Notes on a Designed Minibinder for a DUF3809 Domain-Containing Protein

The target is a DUF3809 domain-containing protein from Deinococcus, and the binder is a helical minibinder of 76 residues. Everything below is computed, not measured: structures are modelled, and each change is judged by how good the modelled interface looks.

Target sequence: MILSAEQSFTLRHPHGQAAALAFVREPAAALAGVRFLRGLDSDGEQVWGELLVTVPLLGEVDLPFRSEIVRTPQGAELRPLTLTGERAWVAVSGQATAAEGGEMAFAFQFQAHLATPEAEGWGGAAFEKMVQAAAGRTLERVAKALPEGLAAGLPPA
Starting design: SEEMERRMRRILEALRAAVEEAARLGDRRSLRYSRIGLRIFEGELEDPDEDIDDPFLRPFEGFVRAQEAILRARAQ

Here is the predicted structure of the unmutated complex.
Amino acid sequence: MILSAEQSFTLRHPHGQAAALAFVREPAAALAGVRFLRGLDSDGEQVWGELLVTVPLLGEVDLPFRSEIVRTPQGAELRPLTLTGERAWVAVSGQATAAEGGEMAFAFQFQAHLATPEAEGWGGAAFEKMVQAAAGRTLERVAKALPEGLAAGLPPA
Amino acid sequence: SEEMERRMRRILEALRAAVEEAARLGDRRSLRYSRIGLRIFEGELEDPDEDIDDPFLRPFEGFVRAQEAILRARAQ
């Protein structure tokens, strides 16, 4: 089963453009306030951790991710690495820019890869669509937590 | 909305009815799928921070219709 969610939003860094730029280029620190992310760490070139989601039929699952940090002139990008060998994992993509006045624009994309039991013959397609809708809603809930979580990583005004 | 609340009540009643009918007929596959659907739907209704919308309800309505058709055919 493959699920997708995305979230785009803006925030303002209270300390101006240079501080905003540094913030978006340090994703392990920037994302530390997101309540569904655990074990965040970085070596400056990659960021990794786990996304905690509740999936119908599977319960609570920790989805590992690892993304490359690509610095751009106006900010940073996250480019996901495929985690071959994991039964369940998430691809985390992101784009962030920092502009004049400390304005920041974020766009995140999640793609969760989950092993699920194959639905049996009759009612299988309708059952699969129902399960996929519920699991997708869970992933969307995680995506919706990003603005608040990132804002919590900002310094006071 | 009133429309979403009516749809949620209808889905919930239909899921419960499908569980009961599958059990009465001894249809183990329909019972398993209907119980899973009911558990998922009840869980989403208990989350006060979640808005229930049409993209969520529509797959459940499709599932209920499929289960009703299967169980009706087996009852004959």

The starting design meets the target mainly through two helices, called here helix 2 and helix 3, and the loop between them. The target offers a helical surface running from Ala126 to Lys144, flanked by loops around Pro56 and Leu57 and from Glu118 to Gly123. The surface has two characters. One part is greasy, with Trp122, Phe127 and Met130, and the binder covers it with Arg29, Tyr33, Ile36, Pro59, Phe60, Phe63 and Ile70. The other part is positively charged, with Arg137 and Arg141, and the binder faces it with Glu44, Asp47 and Glu50, while Phe56 lies against Arg137. Each mutant below is built on the best design so far, called the parent sequence.

1. This mutant has leucine in place of Ile36, glutamine in place of Glu50 and leucine in place of Phe63. In the parent sequence, Ile36 (helix 2) rests on the target's Leu57 and Phe127, Glu50 (loop) forms salt bridges with Arg137 and Arg141, and Phe63 (helix 3) covers Phe127 and Met130. With these changes in place, predicted binding is about the same as for the parent sequence, which is kept. Leu36 holds both old contacts, Leu63 keeps only Phe127, and Gln50 has little left to do with the arginines. New contacts from Tyr33, Ile40 and Ala73 may make up for what is lost.

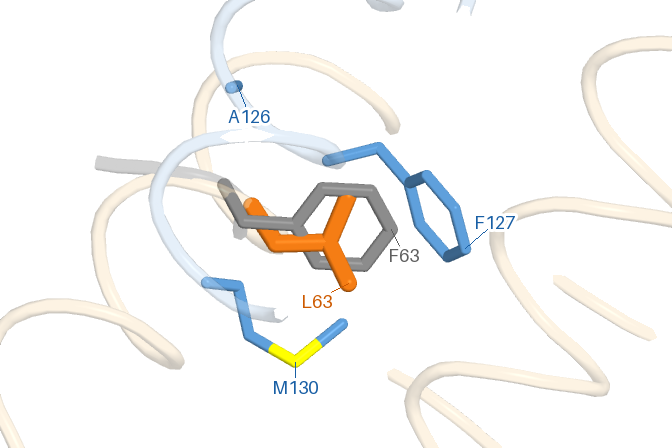
Leucine in place of Phe63, with the old side chain in gray, the new one in orange and the target's Ala126, Phe127 and Met130 in blue. Only one of the repeated predictions is pictured each time, with dashes for its possible hydrogen bonds; some don't hold up in repeat predictions, and the text doesn't count them.

2. Here glutamate replaces Arg32, glutamate replaces Phe60 and arginine replaces Phe63. Arg32 has no steady contact with the target, but Phe60 sits on Met130, and Phe63 on Phe127 and Met130. If all three changes are made, binding is likely to be far poorer, and the parent sequence stands. The model no longer places the binder with confidence, so there are no new contacts to read. A likely reason is that two charged side chains now face a greasy patch.

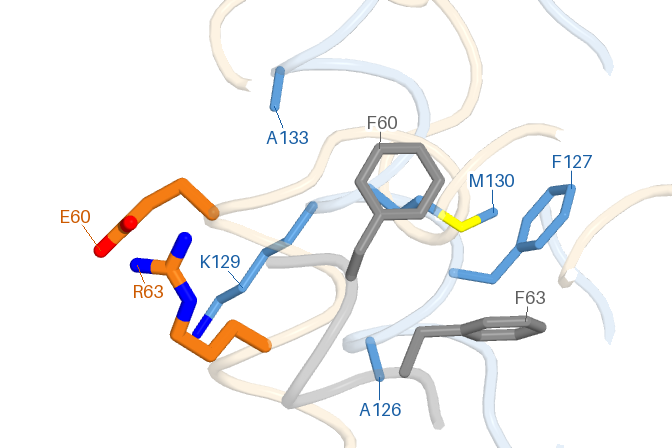
Arginine in place of Phe63 and glutamate in place of Phe60, laid onto the earlier design's pose, with the target's Ala126, Phe127, Lys129, Met130 and Ala133.

3. The next mutant carries tyrosine in place of Ser30, valine in place of Gly62 and valine in place of Phe63. Ser30 only brushes the target's Trp122, Gly62 only brushes Ala126, and Phe63 is again the residue lying on Phe127 and Met130. The predicted outcome of the three together is a large loss of binding, so none is kept. The placement is too uncertain to show contacts. Valine is much smaller than phenylalanine and probably covers the greasy patch less well, though the other two changes may share the blame.

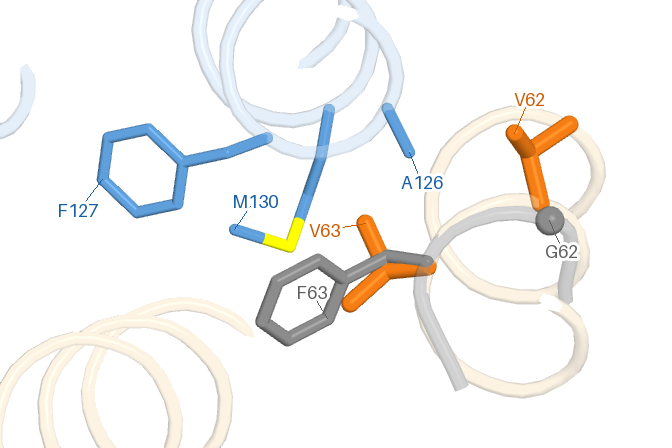
Valine in place of Phe63 and of Gly62, laid onto the earlier design's pose, with the target's Ala126, Phe127 and Met130.

4. Glutamate takes the place of Ile52, methionine the place of Ala66 and phenylalanine the place of Arg74. Ile52 (loop) and Arg74 (helix 3) make no steady contact with the target, and Ala66 (helix 3) just grazes Ala126. Grafting these changes onto the parent sequence is predicted to loosen its grip severely, and they are dropped. Again no trustworthy arrangement emerges. Methionine may be too large for the spot beside Ala126, but the mutant does not separate the three effects.

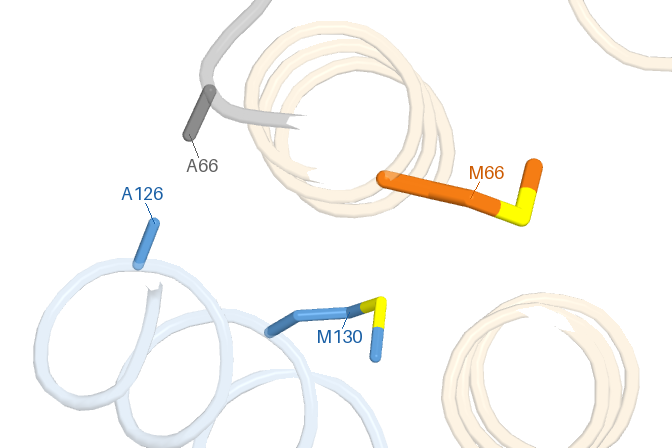
Methionine in place of Ala66, laid onto the earlier design's pose, with the target's Ala126 and Met130.

5. This mutant puts tyrosine in place of Arg29, glutamate in place of Asp51 and tryptophan in place of Phe60. Arg29 (helix 2) lies on the target's Trp122, Asp51 (loop) comes only lightly near Arg137, and Phe60 rests on Met130. The combined change is predicted to hurt binding badly, and the parent sequence is unchanged. The modelled pose cannot be relied on, so the contacts give no explanation. One possibility is that tryptophan is too bulky for the space over Met130.

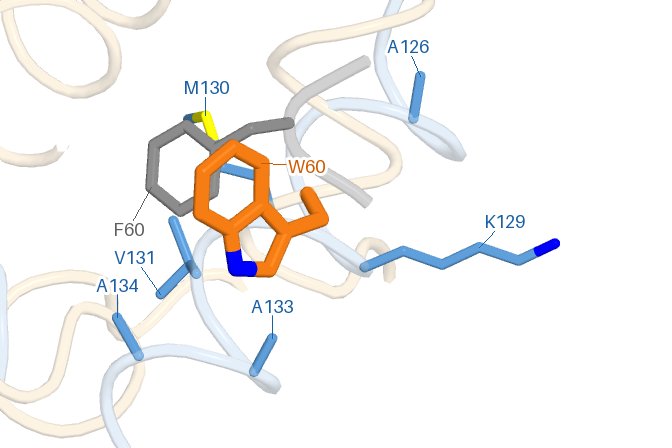
Tryptophan in place of Phe60, laid onto the earlier design's pose, with the target's Ala126, Lys129, Met130, Val131, Ala133 and Ala134.

6. Threonine replaces Ser30, tyrosine replaces Asp47 and methionine replaces Phe63. Ser30 has slight contact with Trp122, Asp47 (loop) forms a salt bridge with Arg141, and Phe63 covers Phe127 and Met130. With these three in place, predicted binding is far weaker than for the parent sequence, which carries on. The complex is not modelled with confidence. Tyrosine cannot supply the negative charge of Asp47, and methionine is not aromatic, but which change matters most cannot be told.

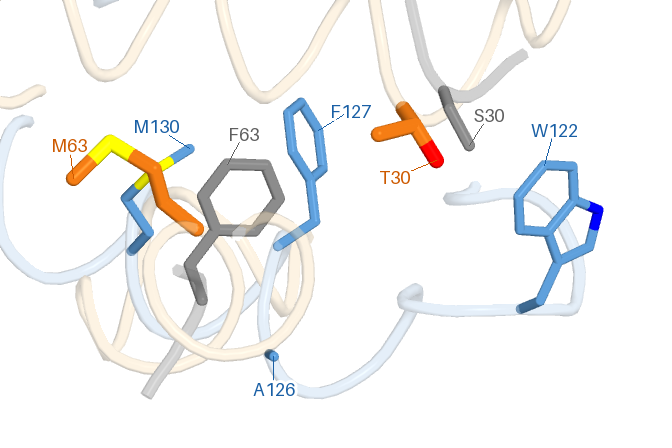
Methionine in place of Phe63 and threonine in place of Ser30, laid onto the earlier design's pose, with the target's Trp122, Ala126, Phe127 and Met130.

7. Glutamine stands in place of Asp27, phenylalanine in place of Ile36 and tryptophan in place of Phe56. Asp27 (loop) has no steady contact with the target, Ile36 rests on Leu57 and Phe127, and Phe56 (helix 3) lies against Arg137. If these changes are made, binding is likely to be much poorer, and they are set aside. No dependable contacts come out of the model. Both contacting positions receive a larger aromatic ring system or side chain, so crowding is a reasonable guess.

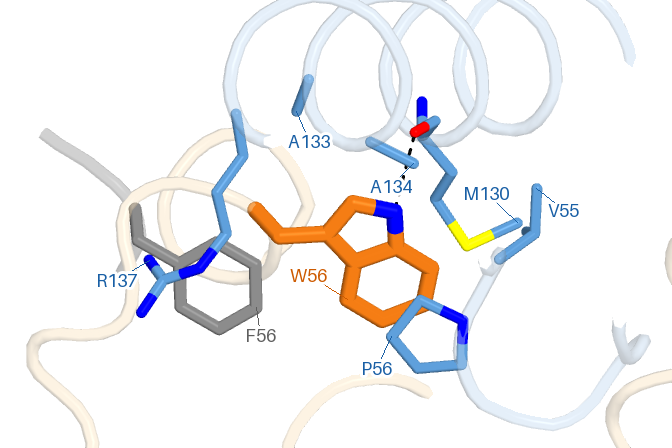
Tryptophan in place of Phe56, with the target's Val55, Pro56, Met130, Ala133, Ala134 and Arg137.

8. Here leucine replaces Ile40, threonine replaces Asp47 and phenylalanine replaces Glu50. Ile40 (helix 2) touches the target's Pro56, while Asp47 and Glu50 hold salt bridges, the first with Arg141 and the second with both Arg137 and Arg141. The predicted outcome is no real change in binding, and the parent sequence is retained. Leu40 reaches Val131 and Ala134 as well as Pro56, Thr47 still lies against Arg141, and Phe50 has only faint contact with the arginines. The binder's Asp53 now forms a salt bridge with Arg137, which may offset part of the lost charge pairing.

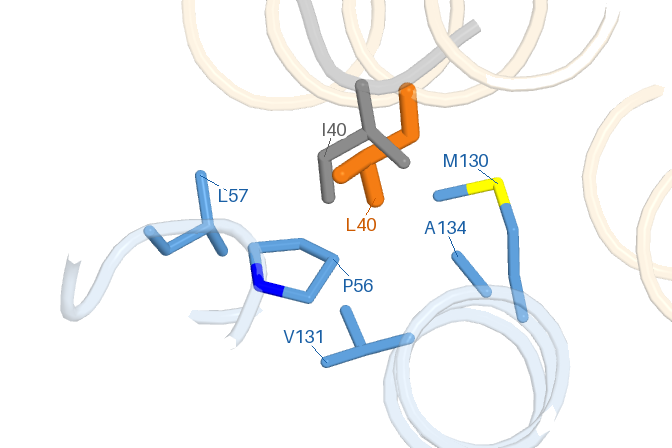
Leucine in place of Ile40, with the target's Pro56, Leu57, Met130, Val131 and Ala134.

9. Aspartate takes the place of Glu50, methionine the place of Phe60 and valine the place of Ala66. Glu50 pairs with Arg137 and Arg141, Phe60 sits on Met130, and Ala66 only grazes Ala126. Grafting these changes onto the parent sequence is predicted to improve its grip, and all three are carried forward. Asp50 keeps a salt bridge with Arg141, Asp53 gains one with Arg137, Met60 still covers Met130, and Val66 now rests firmly on Ala126. The gain may come from keeping the negative charge while adding greasy contact, though no single change can claim it.

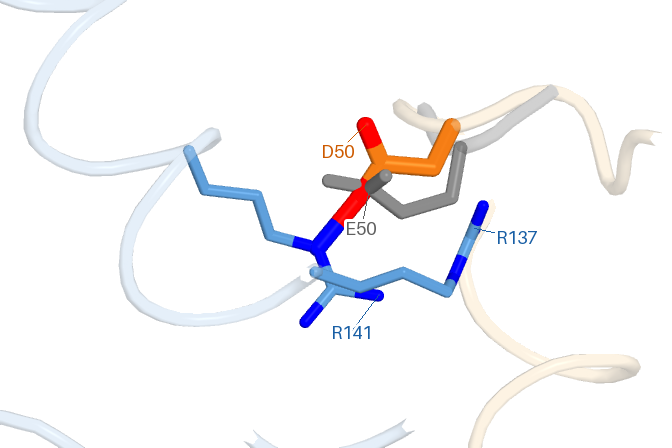
Aspartate in place of Glu50, with the target's Arg137 and Arg141.

10. On the new parent sequence, isoleucine replaces Asp50, glutamine replaces Asp53 and tyrosine replaces Phe56. Asp50 pairs with Arg141, Asp53 (loop) pairs with Arg137, and Phe56 lies on Ala133, Ala134 and Arg137. The combined change is predicted to hurt binding badly, and it is not kept. Ile50 touches both arginines and Tyr56 keeps all of its predecessor's contacts, but Gln53 has no steady partner. The likely reason is that two negative charges facing the arginines disappear at once.

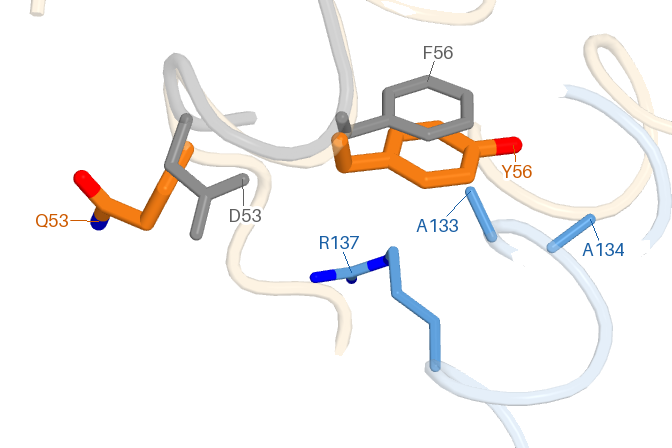
Tyrosine in place of Phe56 and glutamine in place of Asp53, with the target's Ala133, Ala134 and Arg137.

11. This mutant has tryptophan in place of Tyr33, glycine in place of Asp53 and arginine in place of Phe63. Tyr33 (helix 2) lies on the target's Ala119 and Phe127, and its side chain hydrogen-bonds to the backbone of Glu120. Asp53 pairs with Arg137, and Phe63 covers Phe127 and Met130. With these changes in place, predicted binding is far weaker than for the parent sequence, which remains. The model settles on no convincing pose. Losing a negative charge by the arginines and adding a positive one on the greasy patch would both be expected to cost something.

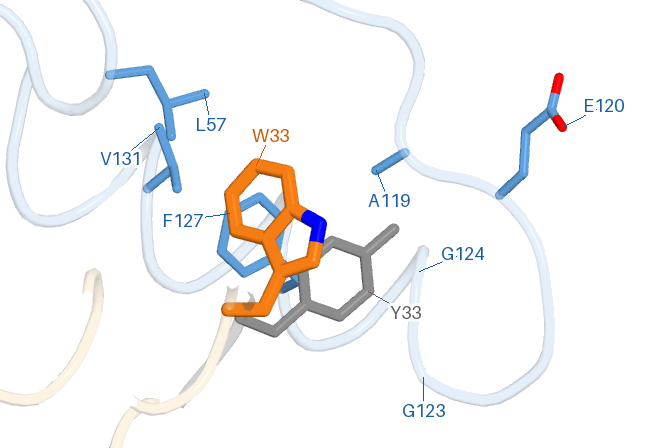
Tryptophan in place of Tyr33, laid onto the earlier design's pose, with the target's Leu57, Ala119, Glu120, Gly123, Gly124, Phe127 and Val131.

12. Leucine replaces Ile36, tryptophan replaces Asp53 and leucine replaces Phe63. Ile36 rests on Leu57 and Phe127, Asp53 holds its salt bridge with Arg137, and Phe63 covers Phe127 and Met130. If this set is made, binding is likely to be far poorer, and the parent sequence is kept. The contacts cannot be read with any confidence. The same two leucines were tolerated in mutant 1, so the loss of charge at Asp53 is a natural suspect, but the parent sequence has also changed since then.

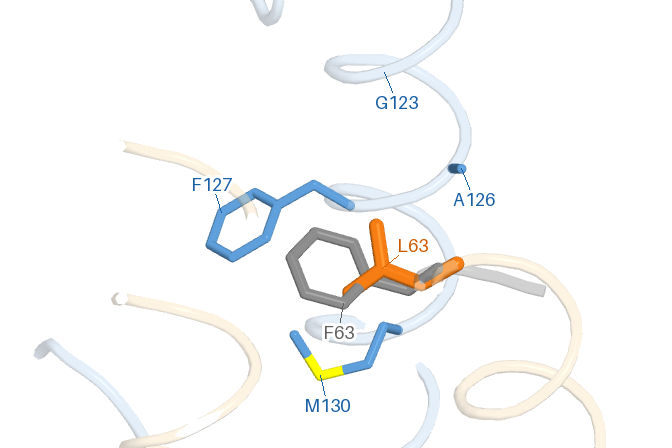
Leucine in place of Phe63, with the target's Gly123, Ala126, Phe127 and Met130.

13. Lysine stands in place of Tyr33, methionine in place of Ile36 and tryptophan in place of Phe63. Tyr33 lies on Ala119 and Phe127 and hydrogen-bonds to the backbone of Glu120, Ile36 touches Leu57 and Phe127, and Phe63 covers Phe127 and Met130. The predicted outcome is a large loss of binding, and nothing is carried forward. Met36 keeps its contacts, Trp63 adds Ala126, and Asp50 even gains a salt bridge with Lys144. Lys33, however, hardly meets the target, so the loss of the aromatic ring there is the likeliest cause.

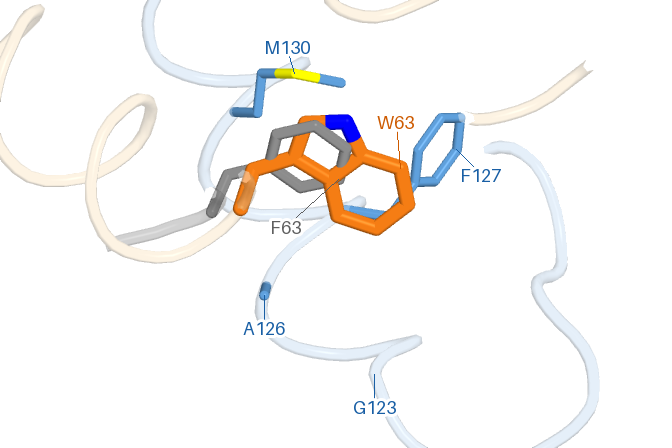
Tryptophan in place of Phe63, with the target's Gly123, Ala126, Phe127 and Met130.

14. Proline replaces Asp51, proline replaces Ile52 and valine replaces Pro59. The backbone of Asp51 hydrogen-bonds to the target's Arg137, Ile52 only skims that arginine, and Pro59 (helix 3) rests on Ala133. Grafting these changes onto the parent sequence is predicted to improve its grip, and all three are kept. Pro51 retains the backbone hydrogen bond, Pro52 is as lightly placed as before, and Val59 covers Lys129 and Met130 as well as Ala133. Asp47 loses its salt bridge with Arg141. Stiffer prolines in the loop and the wider contact of valine may both contribute.

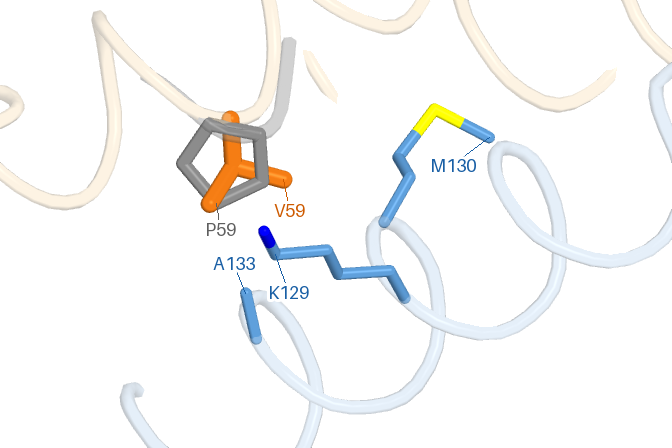
Valine in place of Pro59, with the target's Lys129, Met130 and Ala133.

15. The next changes are lysine in place of Arg29, glycine in place of Tyr33 and tryptophan in place of Phe56. Arg29 lies on Glu120 and Gly121 and hydrogen-bonds to the backbone of Glu120. Tyr33 makes the same kind of bond there and covers Ala119, Gly123, Gly124 and Phe127, while Phe56 lies on Ala133, Ala134 and Arg137. The combined change is predicted to hurt binding badly, and it is discarded. Lys29 keeps its packing but not the hydrogen bond, Trp56 loses Ala134, and Gly33 has almost no contact. Salt bridges gained by Asp47 and Asp50 do not rescue it, probably because glycine has no side chain to replace the tyrosine ring.

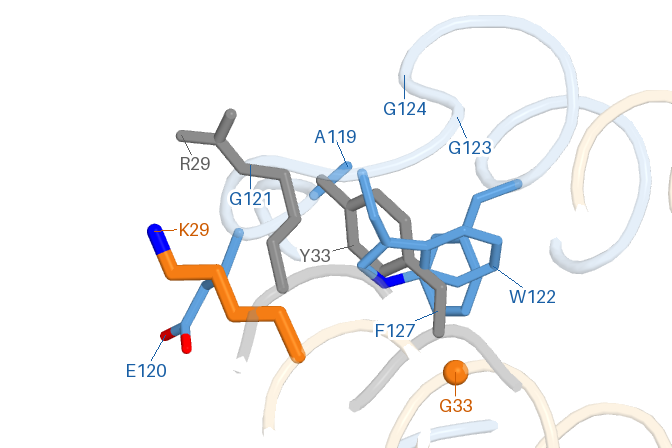
Glycine in place of Tyr33 and lysine in place of Arg29, with the target's Ala119, Glu120, Gly121, Trp122, Gly123, Gly124 and Phe127.

16. Aspartate replaces Gly43, methionine replaces Asp47 and leucine replaces Gln67. In the current parent sequence none of the three, in helix 2, the loop and helix 3 respectively, has a steady contact with the target. With these changes in place, predicted binding is stronger than for the parent sequence, and all are carried forward. Asp43 still touches nothing, Met47 lies against Arg141, and Leu67 rests on Trp122. Arg29 also moves onto Trp122, and Ser30 hydrogen-bonds to it. A greasy leucine beside a tryptophan is a plausible source of the gain, though it is not tested alone.

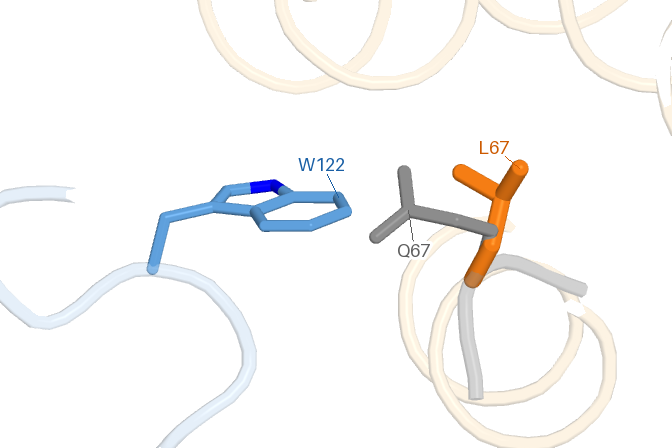
Leucine in place of Gln67, with the target's Trp122.

17. Tyrosine takes the place of Glu44, leucine the place of Phe56 and valine the place of Ile70. Glu44 (helix 2) forms salt bridges with Arg137 and Arg141, Phe56 lies on Ala133, Ala134 and Arg137, and Ile70 (helix 3) rests on Trp122. If these changes are made, binding is likely to be far poorer, and the parent sequence stays. Tyr44 touches Ala134 and Arg137, Leu56 keeps only Arg137, and Val70 still meets Trp122. Arg29 and Ser30 lose their contacts with Trp122. Tyrosine cannot replace the charge of glutamate against two arginines, which probably accounts for part of the loss.

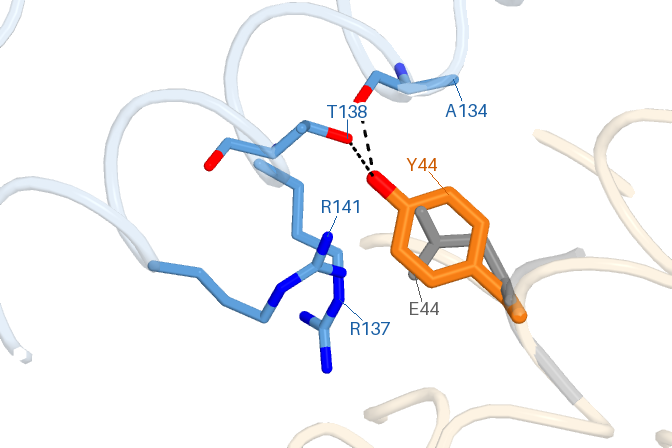
Tyrosine in place of Glu44, with the old binder laid onto the new pose and the target's Ala134, Arg137, Thr138 and Arg141.

The best design is therefore the one from mutant 16, predicted to bind far better than the starting design. It combines the changes at positions 43, 47, 50, 51, 52, 59, 60, 66 and 67.

Final design: SEEMERRMRRILEALRAAVEEAARLGDRRSLRYSRIGLRIFEDELEMPDDPPDDPFLRVMEGFVRVLEAILRARAQ

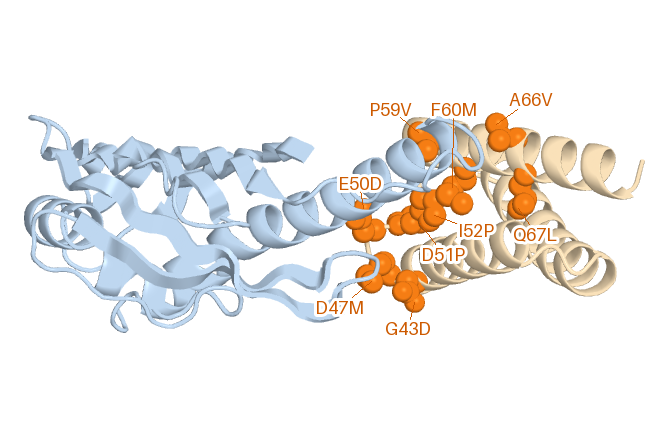
The whole final complex, with the target in pale blue, the binder in pale orange and the side chains that differ from the start as orange spheres.

What does this target want from a binder? The predictions favor matching its two surfaces separately. Toward Arg137 and Arg141 they favor negative charge: Glu44, Asp50 and Asp53 all form salt bridges in the final model. Position 50 alone tolerates an uncharged residue in some combinations, but every mutant that changes Asp53 fares far worse, always alongside other changes. Position 47 is more forgiving, since threonine is neutral and methionine belongs to an improved set.

Toward Phe127 and Met130, the predictions favor greasy side chains of the right size. Phe63 is the safest choice there; leucine passes once and fails once, and arginine, valine, methionine and tryptophan appear only in mutants that lose badly. Methionine at 60 and valine at 59 and 66 belong to improved sets, while glutamate or tryptophan at 60 and methionine at 66 do not. Ile36 accepts leucine in one setting, and Phe56 is best left alone.

Around Trp122 and the loop before it, the predictions favor Arg29, Ser30 and Tyr33, which combine hydrogen bonds with packing, backed by Leu67 and Ile70. No replacement tried at Arg29, Ser30 or Tyr33 is part of a successful set. What to avoid, then, is charge on the greasy patch, loss of acid beside the arginines, and loss of the ring at Tyr33. Because the changes were made in groups, these remain patterns to test one residue at a time.